The target is an Fe-S oxidoreductase from Thermodesulfatator.

Target sequence: MQAIWQGLEEIFNDIEVAFLETKKRYPKEVRCKPGCVDCCYALFDLSLAEAALLYRDFSRKPRGVRREIMRRVEKYEKEWLRKKPTVLNPFVISAIKIRCPLLNDKKRCELYEARPATCRLYGIPVLIAGETFVCGYSGFEPGKSYPTVYFDKVLERLAALSDKIAPDGSKVRVPLPAALRGRFPGVQFLA

Starting antibody Fv, with heavy and light chains each numbered sequentially: VH: QVQLVQSGAEVKKPGASVKVSCKASGYTFTDYYIHWVRQAPGQGLEWMGETDPKNGETTYNEKFKGKATMTRDTSTSTAYMELSSLRSEDTAVYYCTIKDFYREAFAYWGQGTLVTVSS VL: DIVMTQTPLSLSVTPGQPASISCRSSQSLSEPLFAIPLEWYLQKPGQSPKLLIYKASFRASGVPDRFSGSGSGTGFTLKISRVEAEDVGVYYCFQSKERPWTFGGGTKLEIK

Here is the predicted structure of the unmutated complex.
């Protein structure tokens, strides 16, 4: 497990460098700041490696904090049941907004240091399957060239780490509620 | 359908000026920078500069600063490039092009405008 | 300025045979996690340039899968697995990492 945590730290450090470099070069276009919570309503899932780290750090929080998070997890699960489409496709799912259970009343992430890659890259241009995407609040203009992060390369590195956790771990996607409940396919982590 | 339609070929004498037009259609003109690329006869491609269509701000390749003036008219969705003090070395085909945001590459090109400078 | 050097200057290929074109930049185009701002264009005789490859390795819409791009740092390669008559023209690499943006000198592809 220590090698997994080190591998995640390396990936996240590279992401941080890329984010800060983009912000340095394009300070008006990168609009993420303390109190901005747009990414905390985006619906996404986790690699097994990211889920493991998130559960580890969740388990280390004080009992009161964990209880508050779990109350929000229950609310999240109810919202998902109410909003889930009959047909699951990436376009329909990407339009669904549900408040992240980790977003507290002070507009801060309760597990900030264990944030998954999606949260760390939100607000800068990313390349997914050959196309560029940015958050809707950004100031990035069509037709202007920007440094763009290979999101697929980030996913490949996370998948490789996940294979070290469990057989075919690279094929596992973990919903955020499942990660916080410690419900991982084929793997059980000690708190 | 994205189209960039350029003005026709020009023959000019040394010392004259020429203004090449590039009319855009099939997209929101003010959303995409317009770029100009030069190709001298039998030679390769050279990037000349770019114009922000919203405000007219232009970044020139230093090689063409003072030679080229790039402008646009948002009411007609048309970009222009003017070459001043023409010399025989300015004989070339001039292309307008735009970068596709999703690929960040020149996916759409004008047909080119031949400018011939001869006495 | 980043200088883009292409090799060979020209090549003649029998139809159905592979071709490989190299492009070298005077500085690295790679940064950790960032997409590589390197493109390949084909200019067929009498035509405007056409985008083939962007971000070093992605094919543009409508480009056949016999075209592939690869490379990182300062060295980049365009490969055509089976050359066809319609592939005749001049191939250019292009960098958009730093202004002024620059093209390579071009590689003329001919059919034997």
């Amino acid at each position: 497990m220590q090698a997994i945590w080190q591998g995640l730290e390396e990936i996240f450090n590279d992401i941080e460098v890329a984010f800060l470099e983009t912000k340095k070069r394009y300070p008006k276009e990168v609009r993420c700041k303390p109190g901005c919570v747009d990414c905390c309503y985006a619906l996404f899932d986790l690699s097994l490696a990211e889920a493991a780290l998130l559960y580890r750090d969740f388990s280390r929080k004080p009992r009161g904090v964990r209880r508050e998070i779990m109350r929000r997890v229950e609310k999240y699960e109810k919202e998902w049941l109410r909003k889930k489409p009959t047909v699951l496709n990436p376009f329909v799912i990407s339009a669904i907004k549900i408040r992240c259970p980790l977003l507290n009343d002070k507009k801060r992430c309760e597990l900030y240091e264990a944030r998954p890659a999606t949260c760390r890259l939100y607000g800068i241009p990313v390349l997914i399957a050959g196309e560029t995407f940015v958050c809707g609040y950004s100031g990035f203009e069509p037709g202007k060239s920007y440094p763009t992060v290979y999101f697929d390369k980030v996913l490949e590195r996370l998948a490789a780490l996940s294979d070290k956790i469990a057989p075919d771990g690279s094929k596992v996607r973990v919903p955020l509620p499942a990660a916080l409940r410690g419900r991982f396919p084929g793997v059980q982590f000690l708190a | 359908q994205v189209q960039l339609v350029q003005s026709g070929a020009e023959v000019k004498k040394p010392g004259a000026s020429v203004k090449v037009s590039c009319k855009a259609s099939g997209y929101t003109f003010t959303d995409y920078y317009i770029h100009w690329v030069r190709q001298a006869p039998g030679q390769g491609l050279e990037w000349m500069g770019e114009t922000d269509p919203k405000n007219g701000e232009t970044t020139y390749n230093e090689k063409f600063k003072g030679k080229a003036t790039m402008t646009r008219d948002t009411s007609t969705s048309t970009a222009y490039m003017e070459l001043s003090s023409l010399r025989s070395e300015d004989t070339a085909v001039y292309y307008c092009t735009i970068k596709d945001f999703y690929r960040e590459a020149f996916a759409y090109w004008g047909q080119g405008t031949l400018v011939t400078v001869s006495s | 300025d980043i200088v883009m050097t292409q090799t060979p200057l020209s090549l003649s290929v029998t139809p159905g045979q592979p071709a490989s074109i190299s492009c070298r930049s005077s500085q690295s185009l790679s940064e950790p996690l960032f997409a590589i701002p390197l493109e390949w264009y084909l200019q067929k005789p009498g035509q405007s340039p056409k985008l083939l490859i962007y971000k070093a390795s992605f094919r543009a819409s409508g480009v056949p899968d016999r075209f592939s791009g690869s490379g990182s740092g300062t060295g980049f390669t365009l490969k055509i697995s089976r050359v066809e008559a319609e592939d005749v023209g001049v191939y250019y690499c292009f960098q958009s990492k730093e202004r002024p943006w620059t093209f390579g000198g071009g590689t003329k592809l001919e059919i034997k």

All structures and binding outcomes here are computed predictions, untested by experiment.

The first round puts valine in place of light Ala35, and the variant is predicted to be a severely compromised binder. In CDR-L1, the alanine forms a backbone hydrogen bond with target Thr148 and rests against Thr148 and Tyr150. With valine, no reliable binding mode emerges, which suggests that a larger side chain disturbs this close approach. The starting sequence remains the working design.

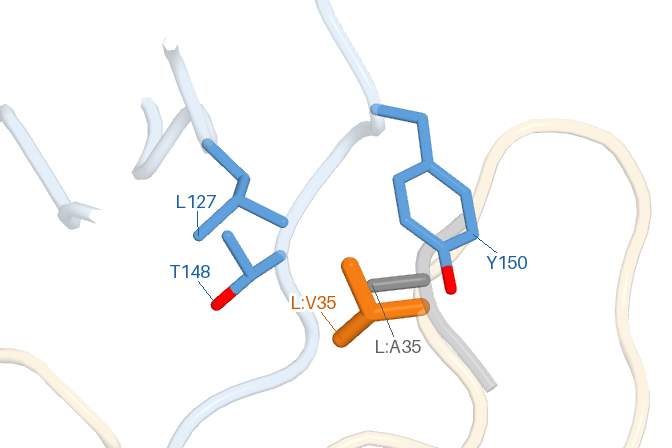
Valine (orange) in place of light Ala35 (gray), with target Leu127, Thr148 and Tyr150 (blue). These views use one predicted model apiece and draw its polar contacts as dashes; only those that persist from model to model count as bonds in the text.

Adding arginine in place of heavy Phe101 should make binding much tighter. The CDR-H3 phenylalanine lies against target Glu141 and Pro142. Arginine keeps only the proline contact, while heavy Glu104 gains one with target Thr132. A positive side chain may suit this acidic neighborhood better, although it forms no salt bridge and the contacts hardly explain so large a gain. The replacement enters the working design.

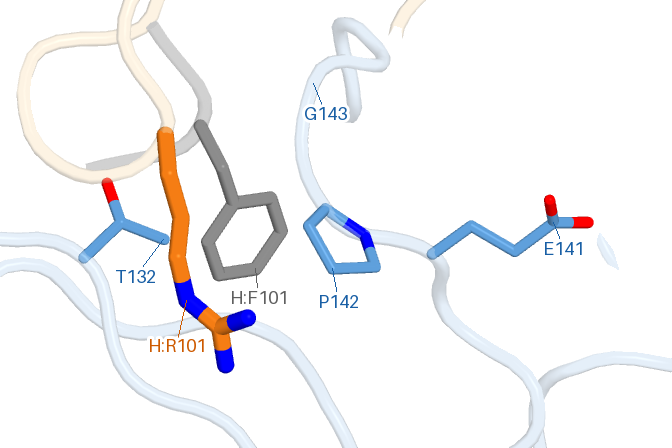
Arginine in place of heavy Phe101, with target Thr132, Glu141, Pro142 and Gly143.

Here is what tryptophan in place of light Ser57 does: it lowers predicted affinity. This CDR-L2 serine has no lasting contact with the target. Tryptophan reaches target Tyr150 and Lys153, and heavy Asp31 meets target Pro142. Accommodating the bulky ring may cost more than these contacts return, and serine stays.

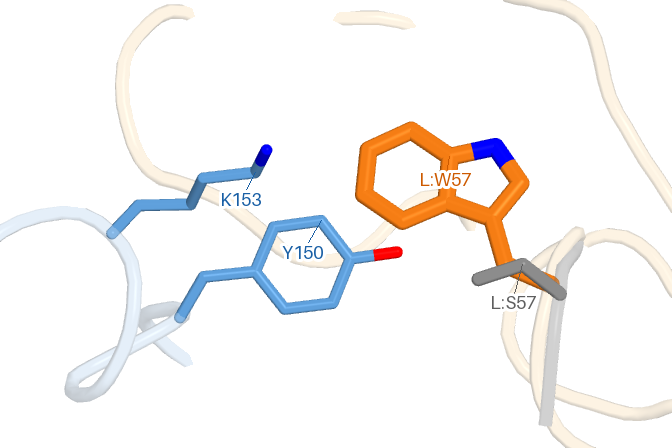
Tryptophan in place of light Ser57, with target Tyr150 and Lys153.

For the variant with arginine in place of heavy Lys54, the modelled interface binds about the same. Both residues form a salt bridge from CDR-H2 to target Glu141, and arginine adds some packing against it. Either positive group seems to serve, so the working design keeps lysine.

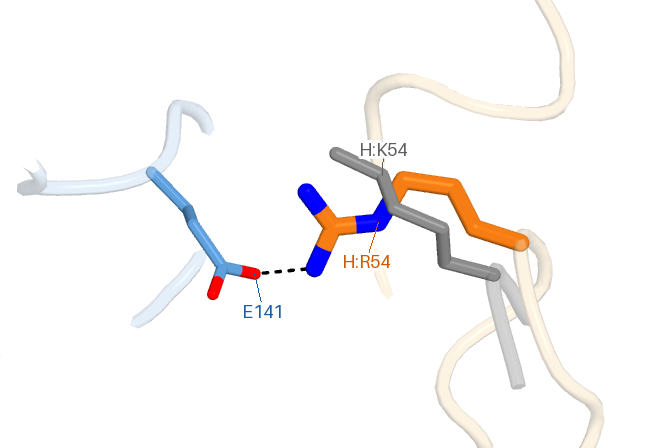
Arginine in place of heavy Lys54, with target Glu141.

With valine installed in place of light Leu33, the antibody is expected to prove an equivalent binder. The CDR-L1 leucine touches target Asp14, Ile15 and Val154, all in helices, and its backbone bonds to that of Tyr150. Valine trades Ile15 for Val149 and keeps the rest. Elsewhere, light Trp101 gains target Ser145 and light Phe34 loses target Glu21. The exchanges appear to balance, and leucine stays.

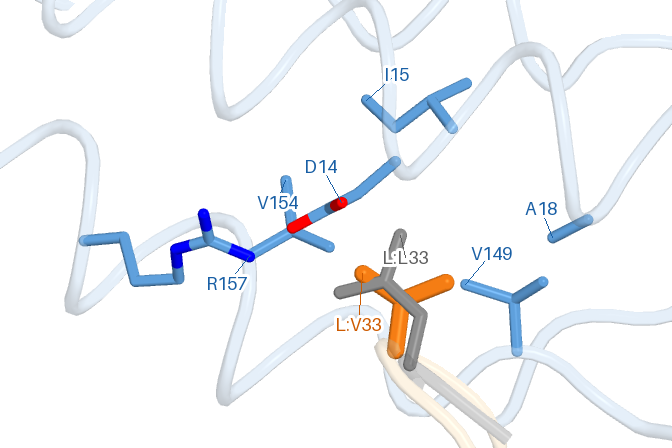
Valine in place of light Leu33, with target Asp14, Ile15, Val149 and Val154.

The variant with proline in place of light Leu33 behaves in the model as a badly compromised binder. The backbone bond to target Tyr150 survives, but proline contacts Ala18 and Val149 instead of Asp14, Ile15 and Val154. Light Phe34 again loses target Glu21. Since valine is tolerated, the likelier causes are the loss of Asp14 and Val154 or the constraint that proline imposes on the loop. Leucine is retained.

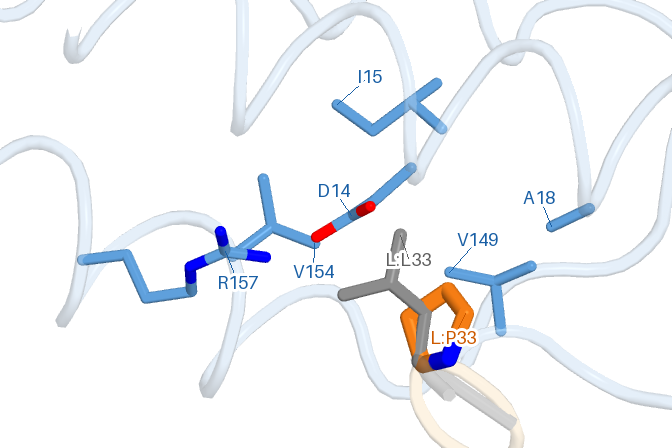
Proline in place of light Leu33, with target Asp14, Ala18, Val149 and Val154.

Putting arginine in place of light Phe34 is predicted to make binding far weaker. This CDR-L1 ring sits between target helix residues Ala18 and Glu21 and loop residues Pro147, Thr148 and Val149. Arginine yields no dependable complex, perhaps because the largely nonpolar site accepts a charge poorly, even with Glu21 nearby. The replacement is dropped.

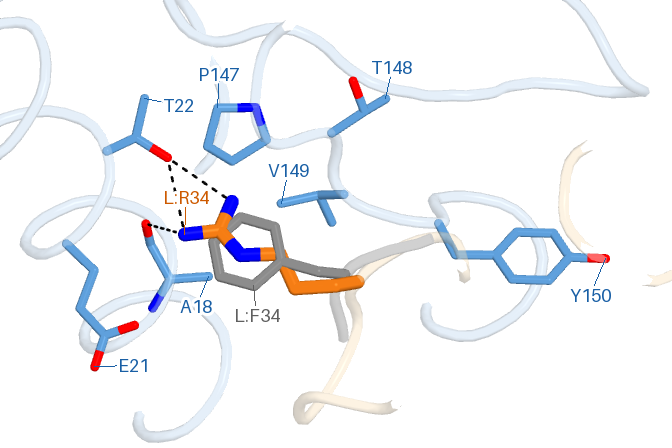
Arginine in place of light Phe34, with target Ala18, Glu21, Pro147 and Val149.

Glutamine in place of light Phe34 has this effect: computed affinity falls sharply. The model cannot settle on a placement for the antibody, so there are no new contacts to compare. Glutamine is neutral, which points to loss of the ring's packing between helix and loop as the problem it shares with arginine. Phenylalanine stays.

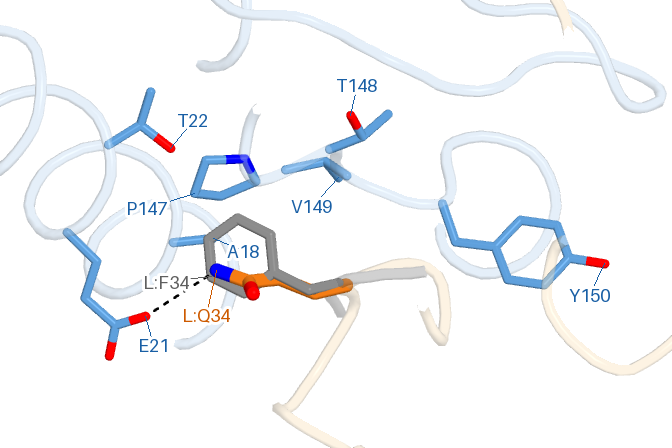
Glutamine in place of light Phe34, with target Ala18, Pro147, Thr148 and Val149.

For the variant with asparagine in place of heavy Tyr33, the interface is predicted to bind better. The CDR-H1 tyrosine leans on target Lys144 and hydrogen bonds to it. Asparagine keeps the packing, loses that bond and gains a backbone bond with target Gly143. Heavy Asp31 also bonds to the Gly143 backbone and touches Pro142, while heavy Asp52 meets Lys144. The smaller side chain plausibly lets the two backbones draw together. Asparagine joins the working design.

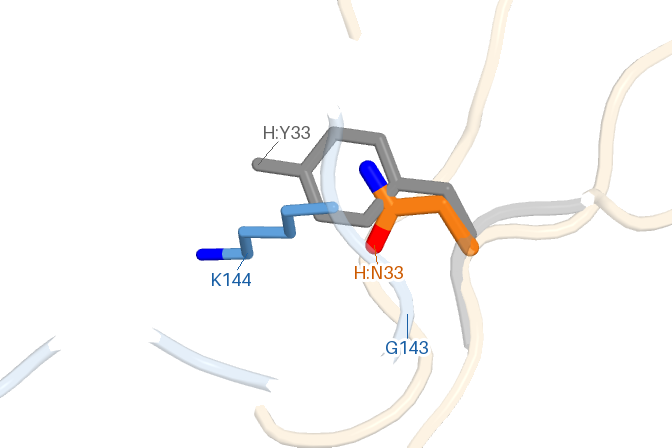
Asparagine in place of heavy Tyr33, with target Gly143 and Lys144.

With arginine in place of heavy Tyr32, the prediction is an equivalent binder. Tyrosine in CDR-H1 rests on target Gly143, which arginine only grazes. Both newly gained backbone bonds to Gly143 disappear, as does the contact of heavy Asp31 with target Pro142. A new salt bridge from heavy Arg103 to target Glu131 may compensate. The working design keeps tyrosine.

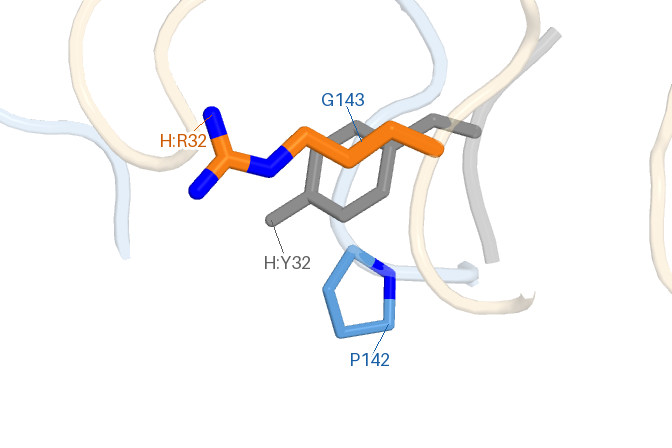
Arginine in place of heavy Tyr32, with target Pro142 and Gly143.

The variant carrying valine in place of light Phe58 is modelled as a much poorer binder. The CDR-L2 ring covers target Leu127, Gly130 and Tyr150, whereas valine scarcely reaches the latter two. Light Tyr54 stops packing against Gly130, CDR-H1 loses contacts with target Pro142 and Gly143, and light Glu31 approaches the like charge of target Glu21. The ring may therefore help seat the whole antibody, and it is kept.

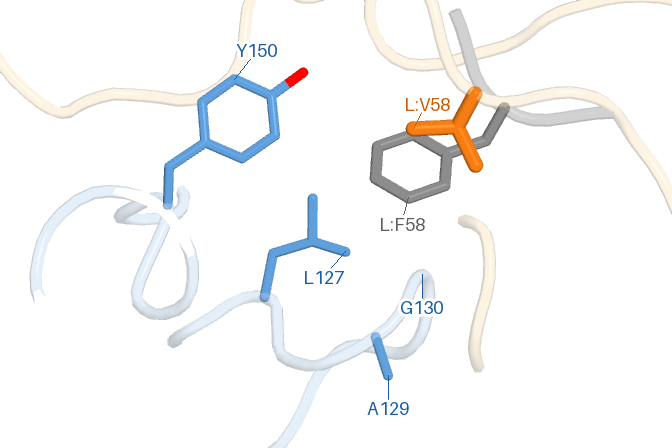
Valine in place of light Phe58, with target Leu127, Ala129, Gly130 and Tyr150.

Introducing leucine in place of light Ala35 is expected to weaken binding greatly. Leucine preserves alanine's backbone bond to target Thr148 and adds packing with Leu127, Thr148 and Tyr150. However, heavy Asn33 and Tyr102 lose their backbone pairings with target Gly143 and Thr132, heavy Asp31 leaves target Pro142, and light Glu31 nears target Glu21. Together with the valine result here, this suggests that extra bulk pushes the partners out of alignment. Alanine stays.

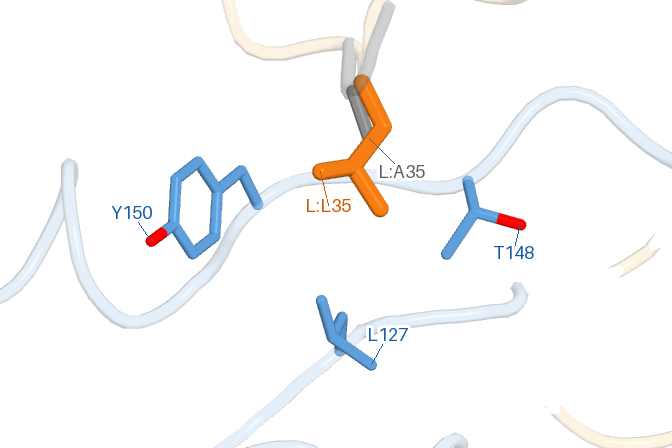
Leucine in place of light Ala35, with target Leu127, Thr148 and Tyr150.

Here is what lysine in place of light Phe34 does: it lowers predicted affinity steeply. No trustworthy complex is found, as with arginine and glutamine. A flexible chain with a polar tip apparently cannot stand in for the ring between target Ala18 and the Pro147 to Val149 stretch. The working design is unchanged.

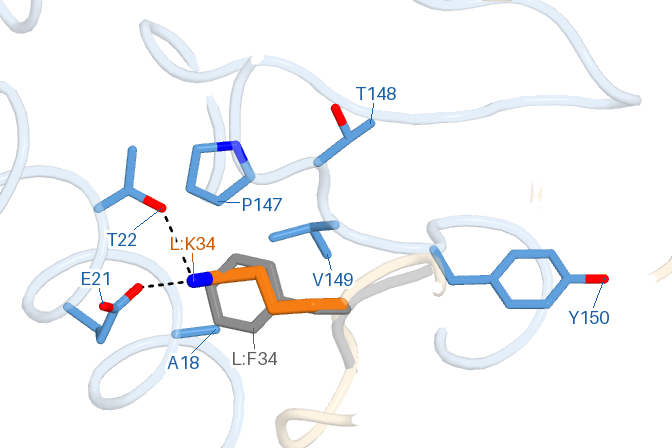
Lysine in place of light Phe34, with target Ala18, Glu21, Pro147 and Val149.

For the variant with glutamine in place of heavy Glu104, the computed interface binds better. The CDR-H3 glutamate touches target Thr132 and hydrogen bonds to Thr148. Glutamine bonds to both threonines and to the backbone of Tyr146. Its amide can donate as well as accept hydrogen bonds, which probably suits this uncharged polar site better than a carboxylate does. The replacement is carried forward.

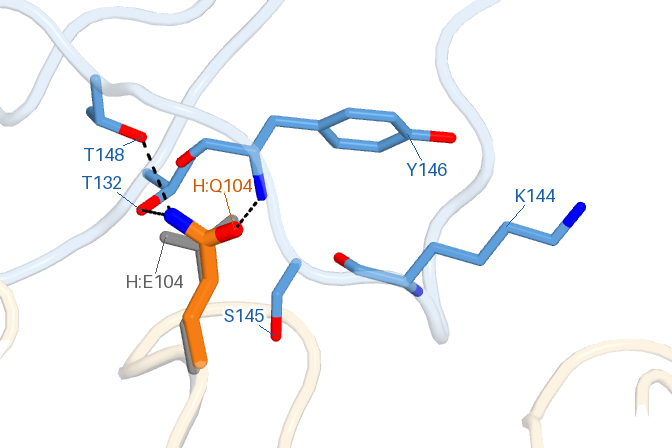
Glutamine in place of heavy Glu104, with target Thr132, Tyr146 and Thr148.

With arginine installed in place of heavy Tyr102, the antibody is expected to bind about equally well. Both CDR-H3 residues lie against target Glu131 and use their backbone to bond with Thr132. Arginine adds a salt bridge to Glu131 without evident benefit, so the shared backbone bonds may matter more. Tyrosine remains.

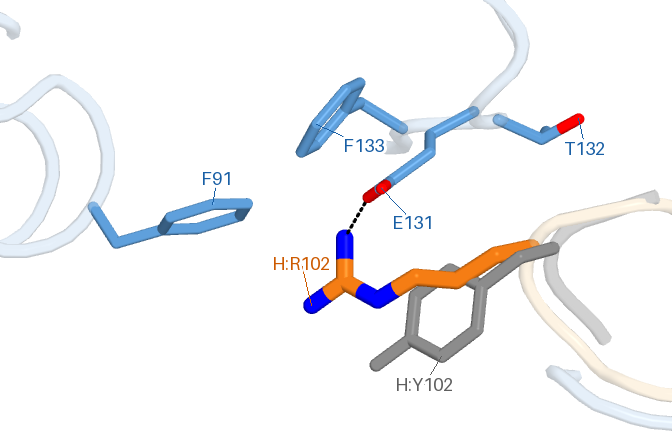
Arginine in place of heavy Tyr102, with target Glu131, Thr132 and Phe133.

The variant with threonine in place of light Ser96 is predicted to match the working design. Neither residue makes steady contact with the target from this CDR-L3 position, which probably explains the tolerance. Heavy Lys99 gains packing against target Ser145 to no clear effect, and serine stays.

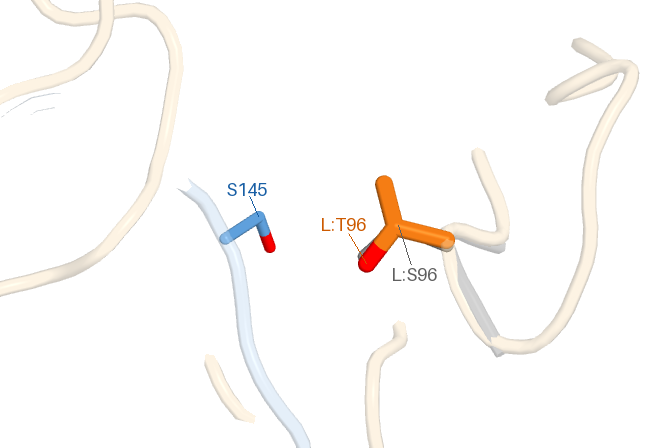
Threonine in place of light Ser96, with target Ser145.

The best design overall carries asparagine in place of heavy Tyr33, arginine in place of heavy Phe101 and glutamine in place of heavy Glu104. It is predicted to bind far better than the starting antibody, and its interface is modelled with confidence.

Final sequence: VH: QVQLVQSGAEVKKPGASVKVSCKASGYTFTDYNIHWVRQAPGQGLEWMGETDPKNGETTYNEKFKGKATMTRDTSTSTAYMELSSLRSEDTAVYYCTIKDRYRQAFAYWGQGTLVTVSS VL: DIVMTQTPLSLSVTPGQPASISCRSSQSLSEPLFAIPLEWYLQKPGQSPKLLIYKASFRASGVPDRFSGSGSGTGFTLKISRVEAEDVGVYYCFQSKERPWTFGGGTKLEIK

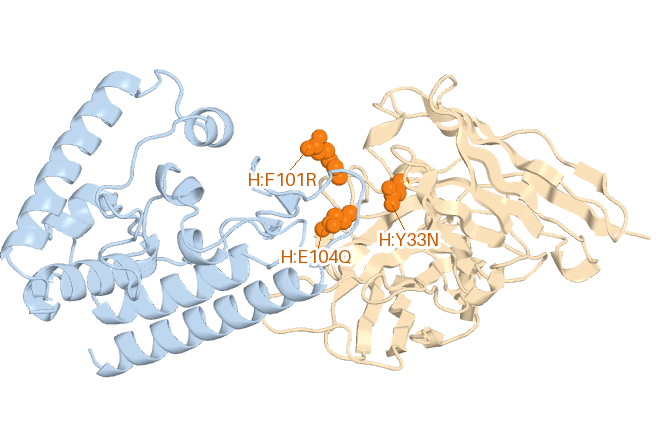
The whole final complex, with the target pale blue, the binder pale orange and side chains that differ from the start as orange spheres.

Against this target, the predictions favor a light chain that pairs its backbone with target Thr148 and Tyr150 and surrounds those bonds with well-fitted nonpolar side chains. That means leucine or valine at light 33, phenylalanine at light 34 and 58, and a small alanine at light 35.

On the heavy chain they favor polar residues: a compact asparagine at 33 beside target Gly143, arginine at 101 against Pro142, and a neutral amide at 104 linking Thr132, Tyr146 and Thr148. Lysine or arginine at heavy 54 can pair with target Glu141, and tyrosine or arginine at heavy 102 maintains the backbone bonds to target Thr132.

The changes they disfavor lie on the light chain: proline at 33, polar or charged side chains at 34, added bulk at 35, tryptophan at 57 and a small side chain such as valine at 58. An extra contact or salt bridge alone does not ensure better predicted binding, so each replacement is best judged by its effect on the whole interface.